# Side-chain changes in a minibinder against an AbiEii/AbiGii family protein

The target was a Nocardioides nucleotidyl transferase of the AbiEii/AbiGii toxin family.

Target sequence: MGATGFITALQEDVARTFFDLPESEGILLARGAALIALGAVERVTDDLDFFAARGEGSVPAAKAAFVARCRARGWETVIIWENDEFVRLSVIAADDKIEVDLGIDASLLLPPTATFLGPTIGLEENAGRKTLALFGRAAPRDFVDVFNLARRFGKPKLLELAAERDLGFDRGVFGQMVRMVNQINARQFPIDEESVPDLVTFFNEWSEELRGE

Starting binder: MDEEFEEIFDYLMSAMVKFYEERLGEPPTFDEIDFLFDLLYDVLEEHFDVFKSLDEEEAVETVLDFNFFPRPQKKRLFRKFRKKDELEELEEEE

Structure prediction before any mutation:
């Protein structure tokens, strides 16, 4: 379990503060921090992402309680953008800053779990959602996460998990999208630079495997 | 500059979320909001001079024609819109 080496003390404090709120009931840690806490990826993150299934949590209620509790702890919060079903904010403590997303999403297809940070979206569920993140935006961290998840679950399983969760998912388009790996500077990937050639090769091979689909 | 960027981002993002909801009949999910947020941020950052020169109504019309969006992301979004249209068409024929 190397997860504690990649989660800062502030991230842990913030997550535990969030999950101590009555208003956080039913809400789960998601995305990158979840993958790190589950031990599925070894990288740092600047983010904590909290997921509420539709009908099981309230973004405005959880946000209001969280902001109040942050203030009581001496942390500043800055709202970046929000509506009734999503908030992106920064939590600022001295010189440290964490970006926090809280949002409503479709019901889980697979059961949740727990980590040292709190209630957490399960690994397979996260794998499908992370594959969709790569499909949709192709950020450097998405490549790293999907690289690790594909080695764990296999390429066909990740594609299946993604397709089950998004009507817009298309294997051929995914294959085209992952060629974006060639447009990213090696230093942008949140992994050791010596690992980047293997990652690039992996996605170019996957793209070729999906050609014509 | 950063305050002007944030103001433009806010009304464009709100317009995109509204368009999505009108088109699909439901608000975007967490992953969909995150997708739209990052996509719009990149588009606005790259083309800020264009959007800065437009009033709010013009900027909203411009972003919603999706010509500034990279093709893979545009294809993903429109495929989802087409799937919704196909399902509604089948329901009406019943």
């Amino acid at each position: 379990m190397g997860a504690t080496g990649f989660i800062t003390a502030l991230q842990e404090d913030v997550a535990r503060t969030f999950f101590d709120l009555p208003e956080s009931e039913g809400i789960l840690l998601a995305r990158g921090a979840a993958l790190i806490a589950l031990g599925a990826v070894e990288r740092v993150t600047d983010d904590l992402d909290f997921f509420a299934a539709r009908g099981e949590g309230s973004v405005p209620a959880a946000k209001a309680a969280f902001v109040a509790r942050c203030r009581a702890r001496g942390w500043e919060t800055v709202i970046i953008w929000e509506n009734d079903e999503f908030v992106r904010l920064s939590v600022i403590a001295a010189d440290d800053k964490i970006e926090v997303d809280l949002g409503i999403d479709a019901s889980l297809l697979l059961p949740p779990t727990a980590t040292f940070l709190g209630p957490t979206i399960g690994l397979e569920e996260n794998a499908g959602r992370k594959t969709l993140a790569l499909f949709g935006r192709a950020a450097p961290r998405d490549f790293v996460d999907v690289f690790n998840l594909a080695r764990r679950f296999g390429k066909p399983k990740l594609l299946e998990l993604a397709a089950e969760r998004d009507l817009g998912f298309d294997r051929g388009v995914f294959g085209q999208m992952v060629r974006m790996v060639n447009q990213i500077n090696a230093r942008q990937f949140p992994i050791d630079e010596e690992s980047v050639p293997d990652l690039v090769t992996f996605f170019n091979e996957w793209s070729e495997e999906l050609r014509g689909e | 500059m950063d305050e002007e960027f944030e103001e433009i981002f806010d009304y464009l993002m709100s317009a995109m979320v509204k368009f999505y909801e009108e088109r699909l009949g439901e608000p975007p999910t967490f992953d969909e909001i995150d997708f739209l947020f990052d996509l719009l941020y990149d588009v606005l950052e790259e083309h800020f001079d264009v959007f800065k020169s437009l009033d709010e109504e013009e900027a909203v019309e411009t972003v919603l024609d999706f010509n500034f969006f990279p093709r893979p992301q545009k294809k993903r979004l429109f495929r989802k819109f087409r799937k919704k249209d196909e399902l509604e068409e089948l329901e009406e024929e019943e």

All structures and shifts in binding were computed predictions, unconfirmed by measurement.

## p.Ser14Leu, p.Phe30Asn and p.Arg79Trp

The binder with these changes was predicted to be comparable to the starting design, which was retained. Leu14 in helix 1 packed against target Trp81. In helix 2, Asn30 gave up much of phenylalanine's packing but hydrogen-bonded to target Ile104 and Asp105. Trp79 in helix 4 lost the salt bridge to target Asp170. The pose moved, and gains may have offset losses.

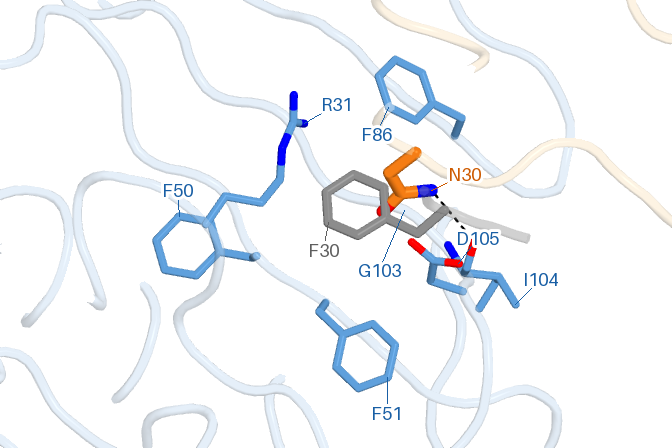
p.Phe30Asn near target Phe86, Ile104 and Asp105, with the old side chain gray, the new one orange and target residues blue. In every panel, a dashed line is a polar contact in that particular model; the text follows the consensus of the predictions, so the two can differ.

## p.Pro27Glu

This change was expected to weaken binding and was dropped. The binder's loop proline had only grazed target Arg54 and Glu85. Glutamate formed a salt bridge with the first but brought negative charge near the second. That repulsion, or the loss of proline's rigidity, may have outweighed the bridge.

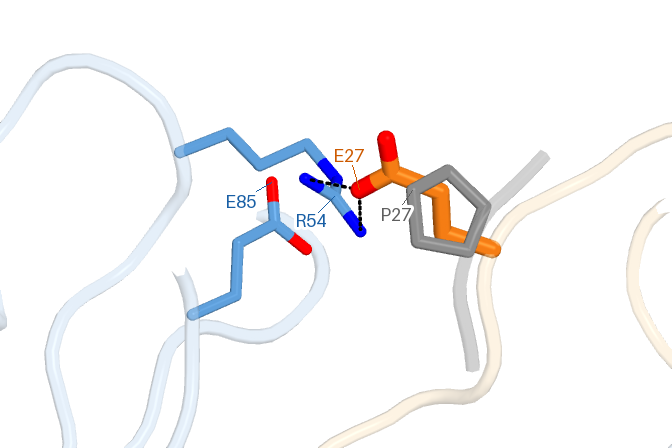
p.Pro27Glu beside target Arg54 and Glu85.

## p.Arg76Ala

Carrying p.Arg76Ala, the binder was modelled to attach about as firmly as before, so the starting design stayed. This helix 4 position lost its salt bridge to target Asp166 and its packing on Phe135 and Gly136. Alanine met target Met177 instead, while binder Arg79 reached target Val173, possibly compensating.

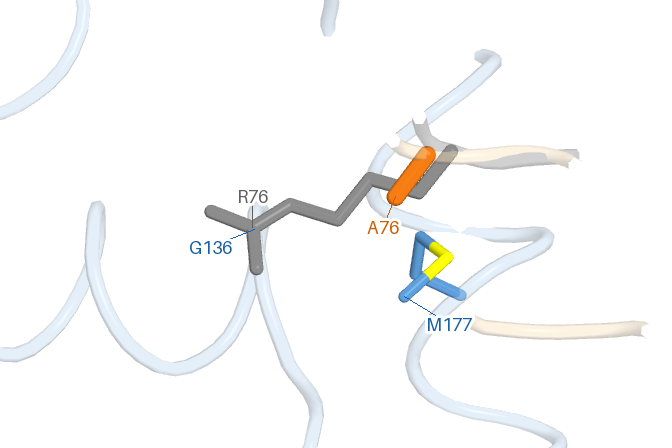
p.Arg76Ala near target Gly136 and Met177, with the old binder overlaid on the new pose.

## p.Phe30Tyr and p.Pro72Ala

This variant was a weaker predicted binder than the best design so far and was discarded. Tyr30 kept phenylalanine's packing and added hydrogen bonds to target Asp49 and Asp105. In helix 4, Ala72 touched target Met177 as proline had. The contacts did not explain the decline.

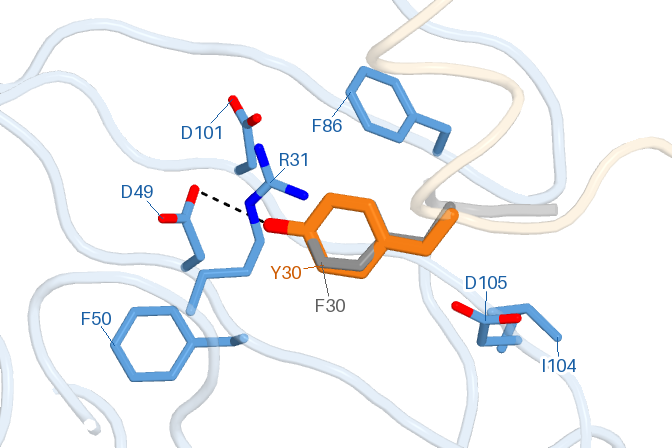
p.Phe30Tyr among target Arg31, Asp49, Phe86 and Asp105.

## p.Val17Leu and p.Arg79Met

These changes were expected to leave binding essentially unchanged and were not kept. In helix 1, the larger Leu17 packed on target Trp81, which valine had only brushed. Met79 traded the salt bridge with target Asp170 for nonpolar contact with Val173, again suggesting that the bridge was replaceable.

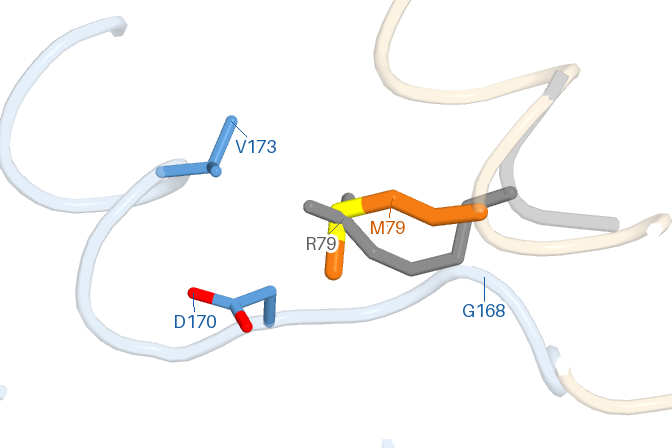
p.Arg79Met near target Gly168, Asp170 and Val173.

## p.Met13Ala, p.Pro27Ala and p.Lys75Ile

With these changes, the binder was predicted to attach less firmly, and they were rejected. Ala13 in helix 1 scarcely reached target Trp81, where methionine had packed. Ala27 remained marginal, and Ile75 in helix 4 lost a faint contact with target Gln176. Binder Phe37 also left target Arg88. Poorer coverage of Trp81 was a plausible cause, though it was not isolated.

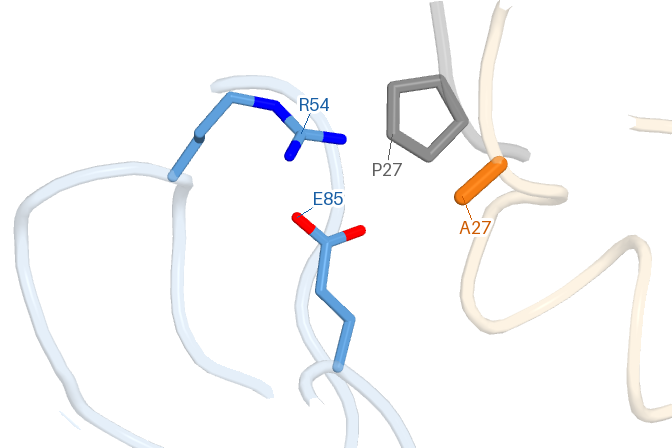
p.Pro27Ala near target Arg54 and Glu85.

## p.Phe30Met

The p.Phe30Met variant was a stronger predicted binder and became the best design so far. Methionine kept the packing on target Arg31, Phe51, Asp101, Gly103 and Asp105, and exchanged Asp49 and Phe86 for Phe50. Its flexible chain may have fitted this patch better than a rigid ring. Its backbone also hydrogen-bonded to target Asp105, but Asn30 and Tyr30 had made that bond without any overall gain.

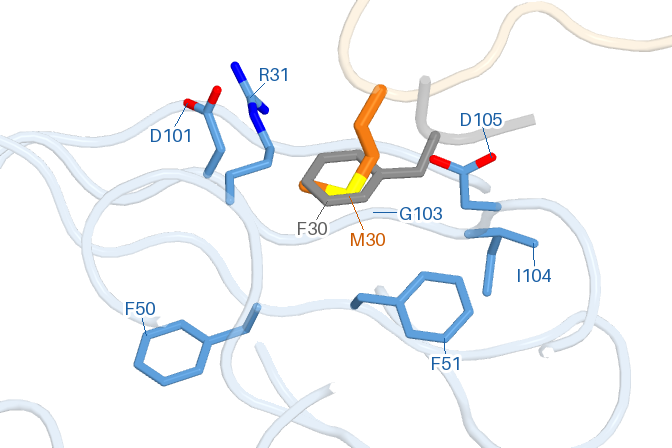
p.Phe30Met among target Arg31, Phe50, Phe51 and Asp105.

## p.Asp10Gln and p.Phe37Leu

Together these changes were expected to strengthen binding, and both were carried forward. In helix 1, position 10 switched its hydrogen bond from target Trp81 to the backbone of Ile80. In helix 2, Leu37 left target Ile80, kept Arg88 and gained Trp81 and Phe86. Binder Ser14 and Ile33 also engaged target Trp81, suggesting a closer fit around its ring, although neither change could be credited alone.

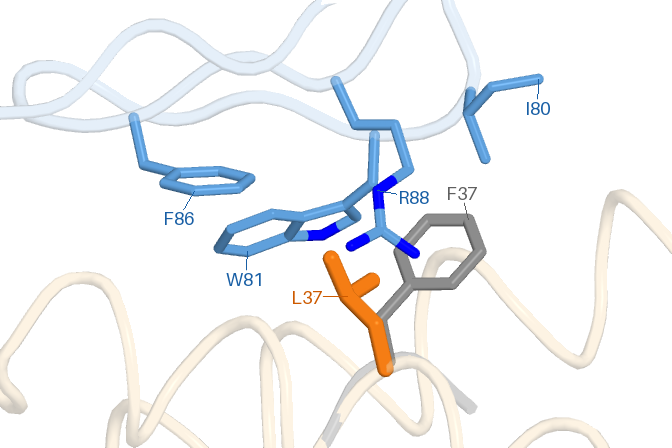
p.Phe37Leu among target Ile80, Trp81, Phe86 and Arg88.

## p.Glu6Met, p.Ile33Met and p.Lys80Met

Carrying all three methionines, the binder was modelled to attach more firmly, making it the best design so far. Met6 in helix 1 packed on target Ile80, where glutamate had made no lasting contact, and binder Phe9 joined it. Met33 in helix 2 kept isoleucine's contacts with target Trp81 and Phe86, while Met80 in helix 4 had no stable partner. Covering the nonpolar target Ile80 was a likely, though unisolated, benefit.

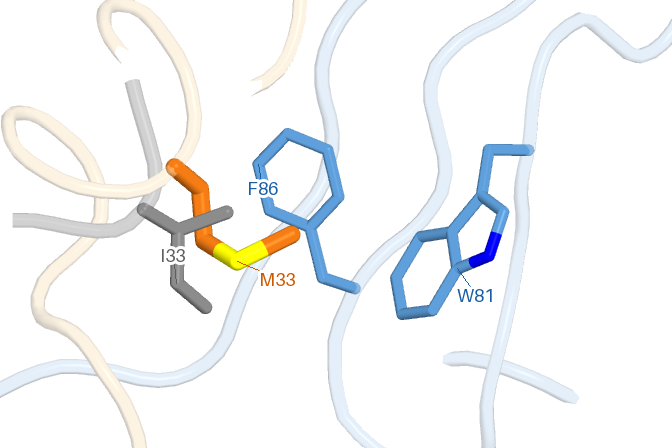
p.Ile33Met against target Trp81 and Phe86.

## p.Ser14Asp, p.Glu26Ile and p.Leu77Phe

This variant was predicted to be comparable to the best design so far and was set aside. Asp14 preserved serine's hydrogen bond to target Trp81. Binder positions 26, in a loop, and 77, in helix 4, made no steady contact before or after.

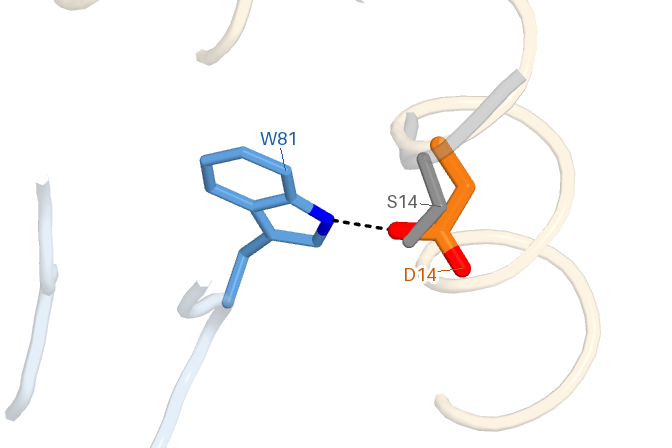
p.Ser14Asp beside target Trp81.

## p.Gln10Glu, p.Glu21Arg and p.Asp31Leu

These changes were expected to weaken binding greatly and were discarded. In helix 2, Leu31 packed on target Ala133 and Arg137 but could not replace aspartate's salt bridges to target Arg31 and Arg137. Glu10 lost the hydrogen bond to target Ile80, and binder Met6, Phe9 and Ser14 lost their contacts too. These losses apparently outweighed new salt bridges from Arg21, in helix 1, to target Asp84 and Glu85.

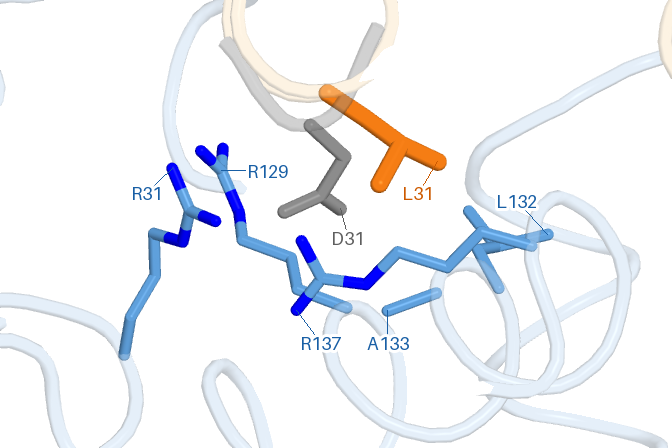
p.Asp31Leu near target Arg31, Ala133 and Arg137.

## p.Phe9Arg, p.Met13Leu and p.Met33Leu

With these changes, the binder was predicted to attach far less firmly, and none was kept. Both leucines retained the methionines' partners: target Trp81 and, for Leu33, Phe86. Arg9 in helix 1 lost the packing on target Ile80 and placed positive charge near Arg88. The pose shifted, and binder Met6 also left target Ile80. Arginine was the likeliest cause, but the leucines could have contributed.

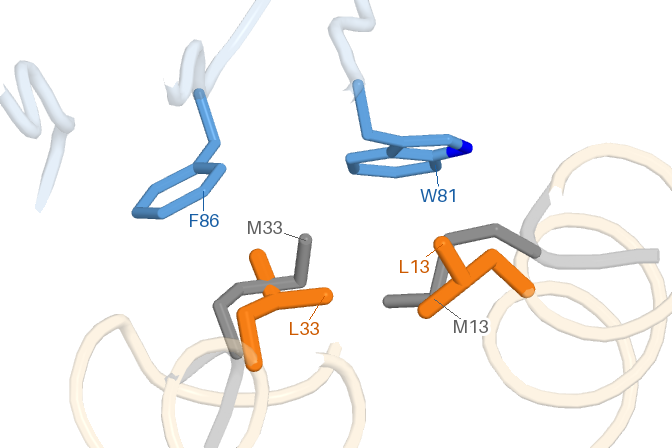
p.Met33Leu and p.Met13Leu near target Trp81 and Phe86.

## p.Val17Glu, p.Asp34Gln and p.Arg76Ile

This variant roughly matched the best design so far in predicted binding and was not adopted. In helix 2, Asp34 had bridged target Arg88, Arg137 and Arg141 while lying near the acidic Glu99 and Asp101. Neutral Gln34 hydrogen-bonded to target Asp49, Asp101 and Arg137, perhaps shedding repulsion along with attraction. Glu17 traded packing on target Trp81 for a hydrogen bond to Asn83. Ile76 replaced hydrogen bonds to the target backbone with packing on Arg137 and Met180.

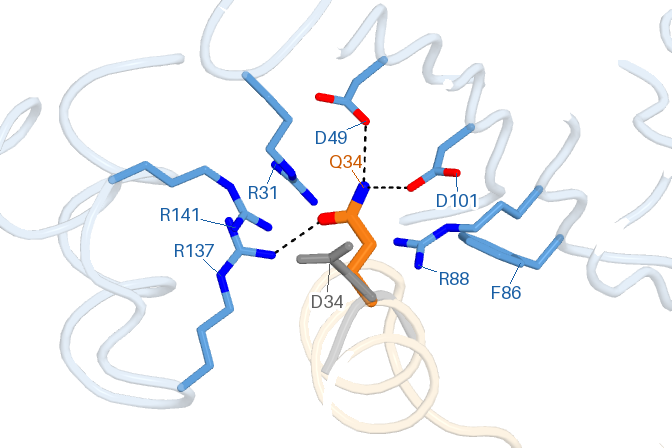
p.Asp34Gln among target Asp49, Arg88, Asp101 and Arg137.

## p.Leu40Phe and p.Tyr41Trp

These helix 2 changes were expected to make little difference to binding and were left out. Position 40 had no lasting contact either way. Trp41 reached target Ile80, which tyrosine had not, but binder Met6 and Phe9 already covered that residue, perhaps leaving little to gain.

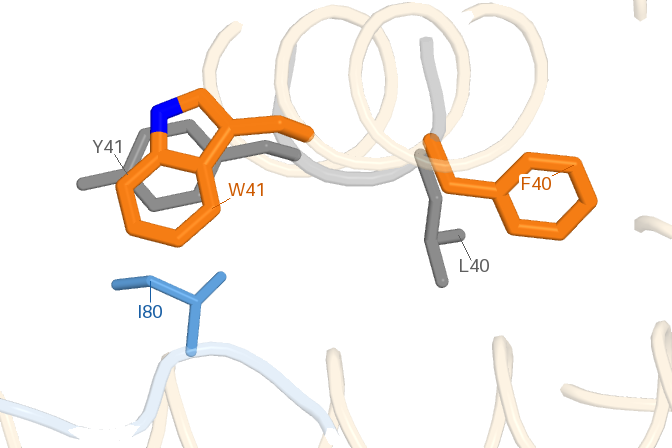
p.Tyr41Trp and p.Leu40Phe, shown with target Ile80.

## p.Glu21Lys and p.Glu94Gln

Carrying these changes, the binder was modelled to attach about as firmly, so the best design so far stood. Lys21 turned a like-charge approach to target Glu85 into a salt bridge, which may have been too exposed to solvent to matter. Binder position 94, at the chain's end, stayed uninvolved.

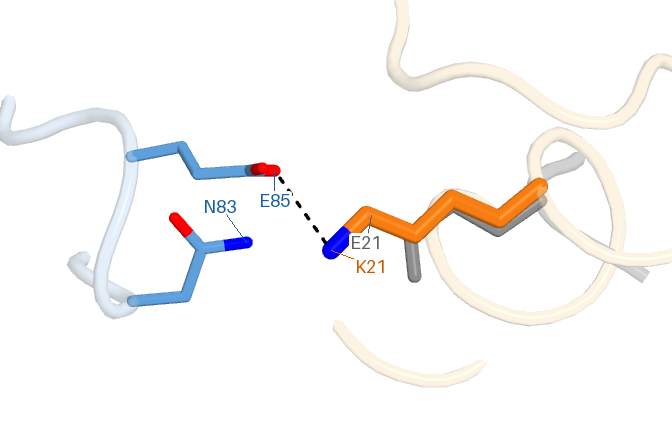
p.Glu21Lys near target Asn83 and Glu85.

## p.Ser14Asp

With p.Ser14Asp alone, the binder was predicted to be comparable to the best design so far, and serine was retained. Both side chains hydrogen-bonded to target Trp81, suggesting that either small acceptor suited its ring NH.

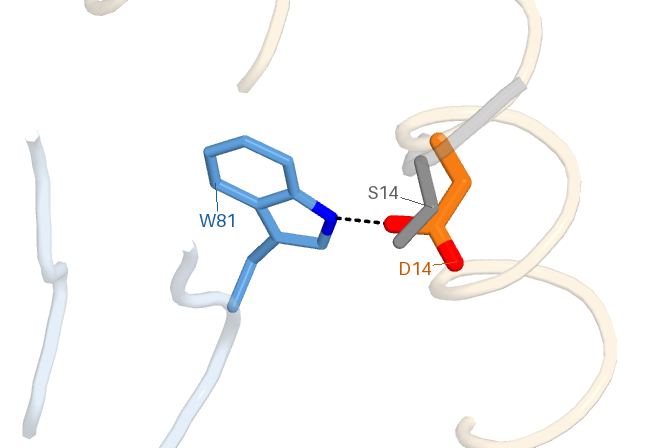
p.Ser14Asp next to target Trp81.

## p.Glu21Lys and p.Asp55Leu

These changes were expected to weaken binding and were dropped. This time Lys21 only skimmed target Glu85, and binder Met6 lost target Ile80. Position 55, in a binder loop, had no steady contact before or after. Since Lys21 had been tolerated earlier, an indirect effect of Leu55 was possible, but the contacts could not establish it.

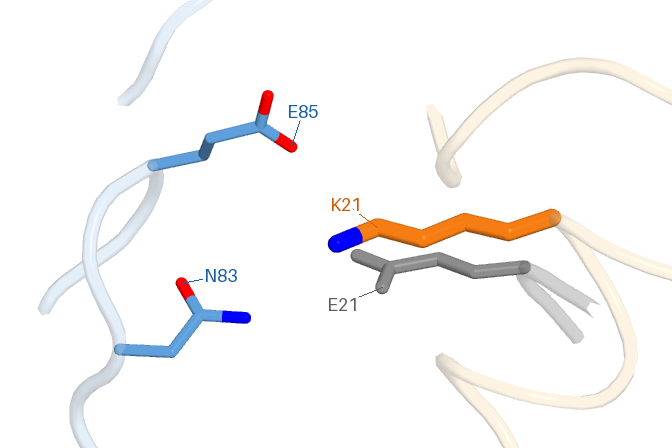
p.Glu21Lys shown with target Asn83 and Glu85.

## p.Glu21Gln, p.Pro27Gly and p.Arg76Ser

With these changes, the binder was predicted to attach less firmly, and they were not kept. Gln21 removed the like charge near target Glu85, but Gly27 lost proline's packing there, and Ser76 lost hydrogen bonds to the backbone of target Gly136 and Arg137. The pose moved, taking binder Met6 and Ser14 off their partners. Glycine may have loosened the loop, though its effect was not isolated.

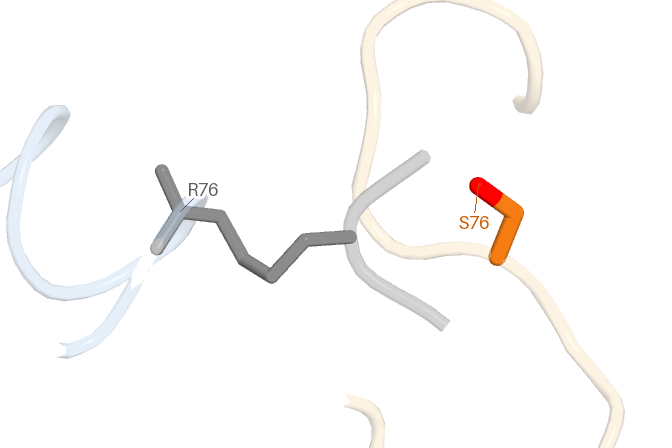
p.Arg76Ser, with the old binder overlaid on the new pose and no target residue close enough to draw.

## The final design and what the target favored

The overall best design carried p.Glu6Met, p.Asp10Gln, p.Phe30Met, p.Ile33Met, p.Phe37Leu and p.Lys80Met. It was predicted to bind far better than the starting design, with a confidently modelled interface.

Final binder: MDEEFMEIFQYLMSAMVKFYEERLGEPPTMDEMDFLLDLLYDVLEEHFDVFKSLDEEEAVETVLDFNFFPRPQKKRLFRMFRKKDELEELEEEE

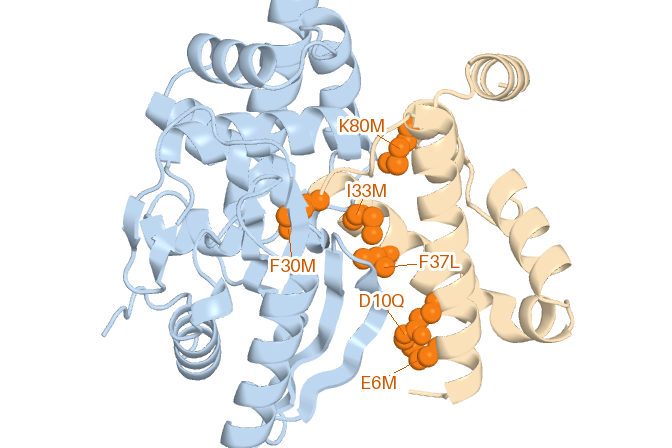
The final complex, with the target pale blue, the binder pale orange and the changed side chains as orange spheres.

The predictions favored nonpolar coverage of the target's strand residues Ile80, Trp81 and Phe86. Binder Met6 and Phe9 covered Ile80, while Met13, Val17, Met33 and Leu37 surrounded Trp81, the last two also reaching Phe86. Binder Gln10 and a small acceptor at position 14 added hydrogen bonds. At binder position 30, flexible methionine was preferred to phenylalanine, the only improvement traced to a single change.

The predictions also favored keeping binder Asp31 against target Arg31 and Arg137, and Asp38 bridged target Arg88 in the final model. Binder position 34, facing mixed charges, accommodated aspartate or glutamine, and the helix 4 arginines appeared replaceable in several combinations.

Predicted binding fell in every variant that replaced binder Pro27, and in combinations that put arginine at 9, alanine at 13 or leucine at 31. New salt bridges to target Arg54 or Glu85 brought no overall gain, so the predictions favored protecting the packing around target Ile80 and Trp81 over adding charge pairs at the edge.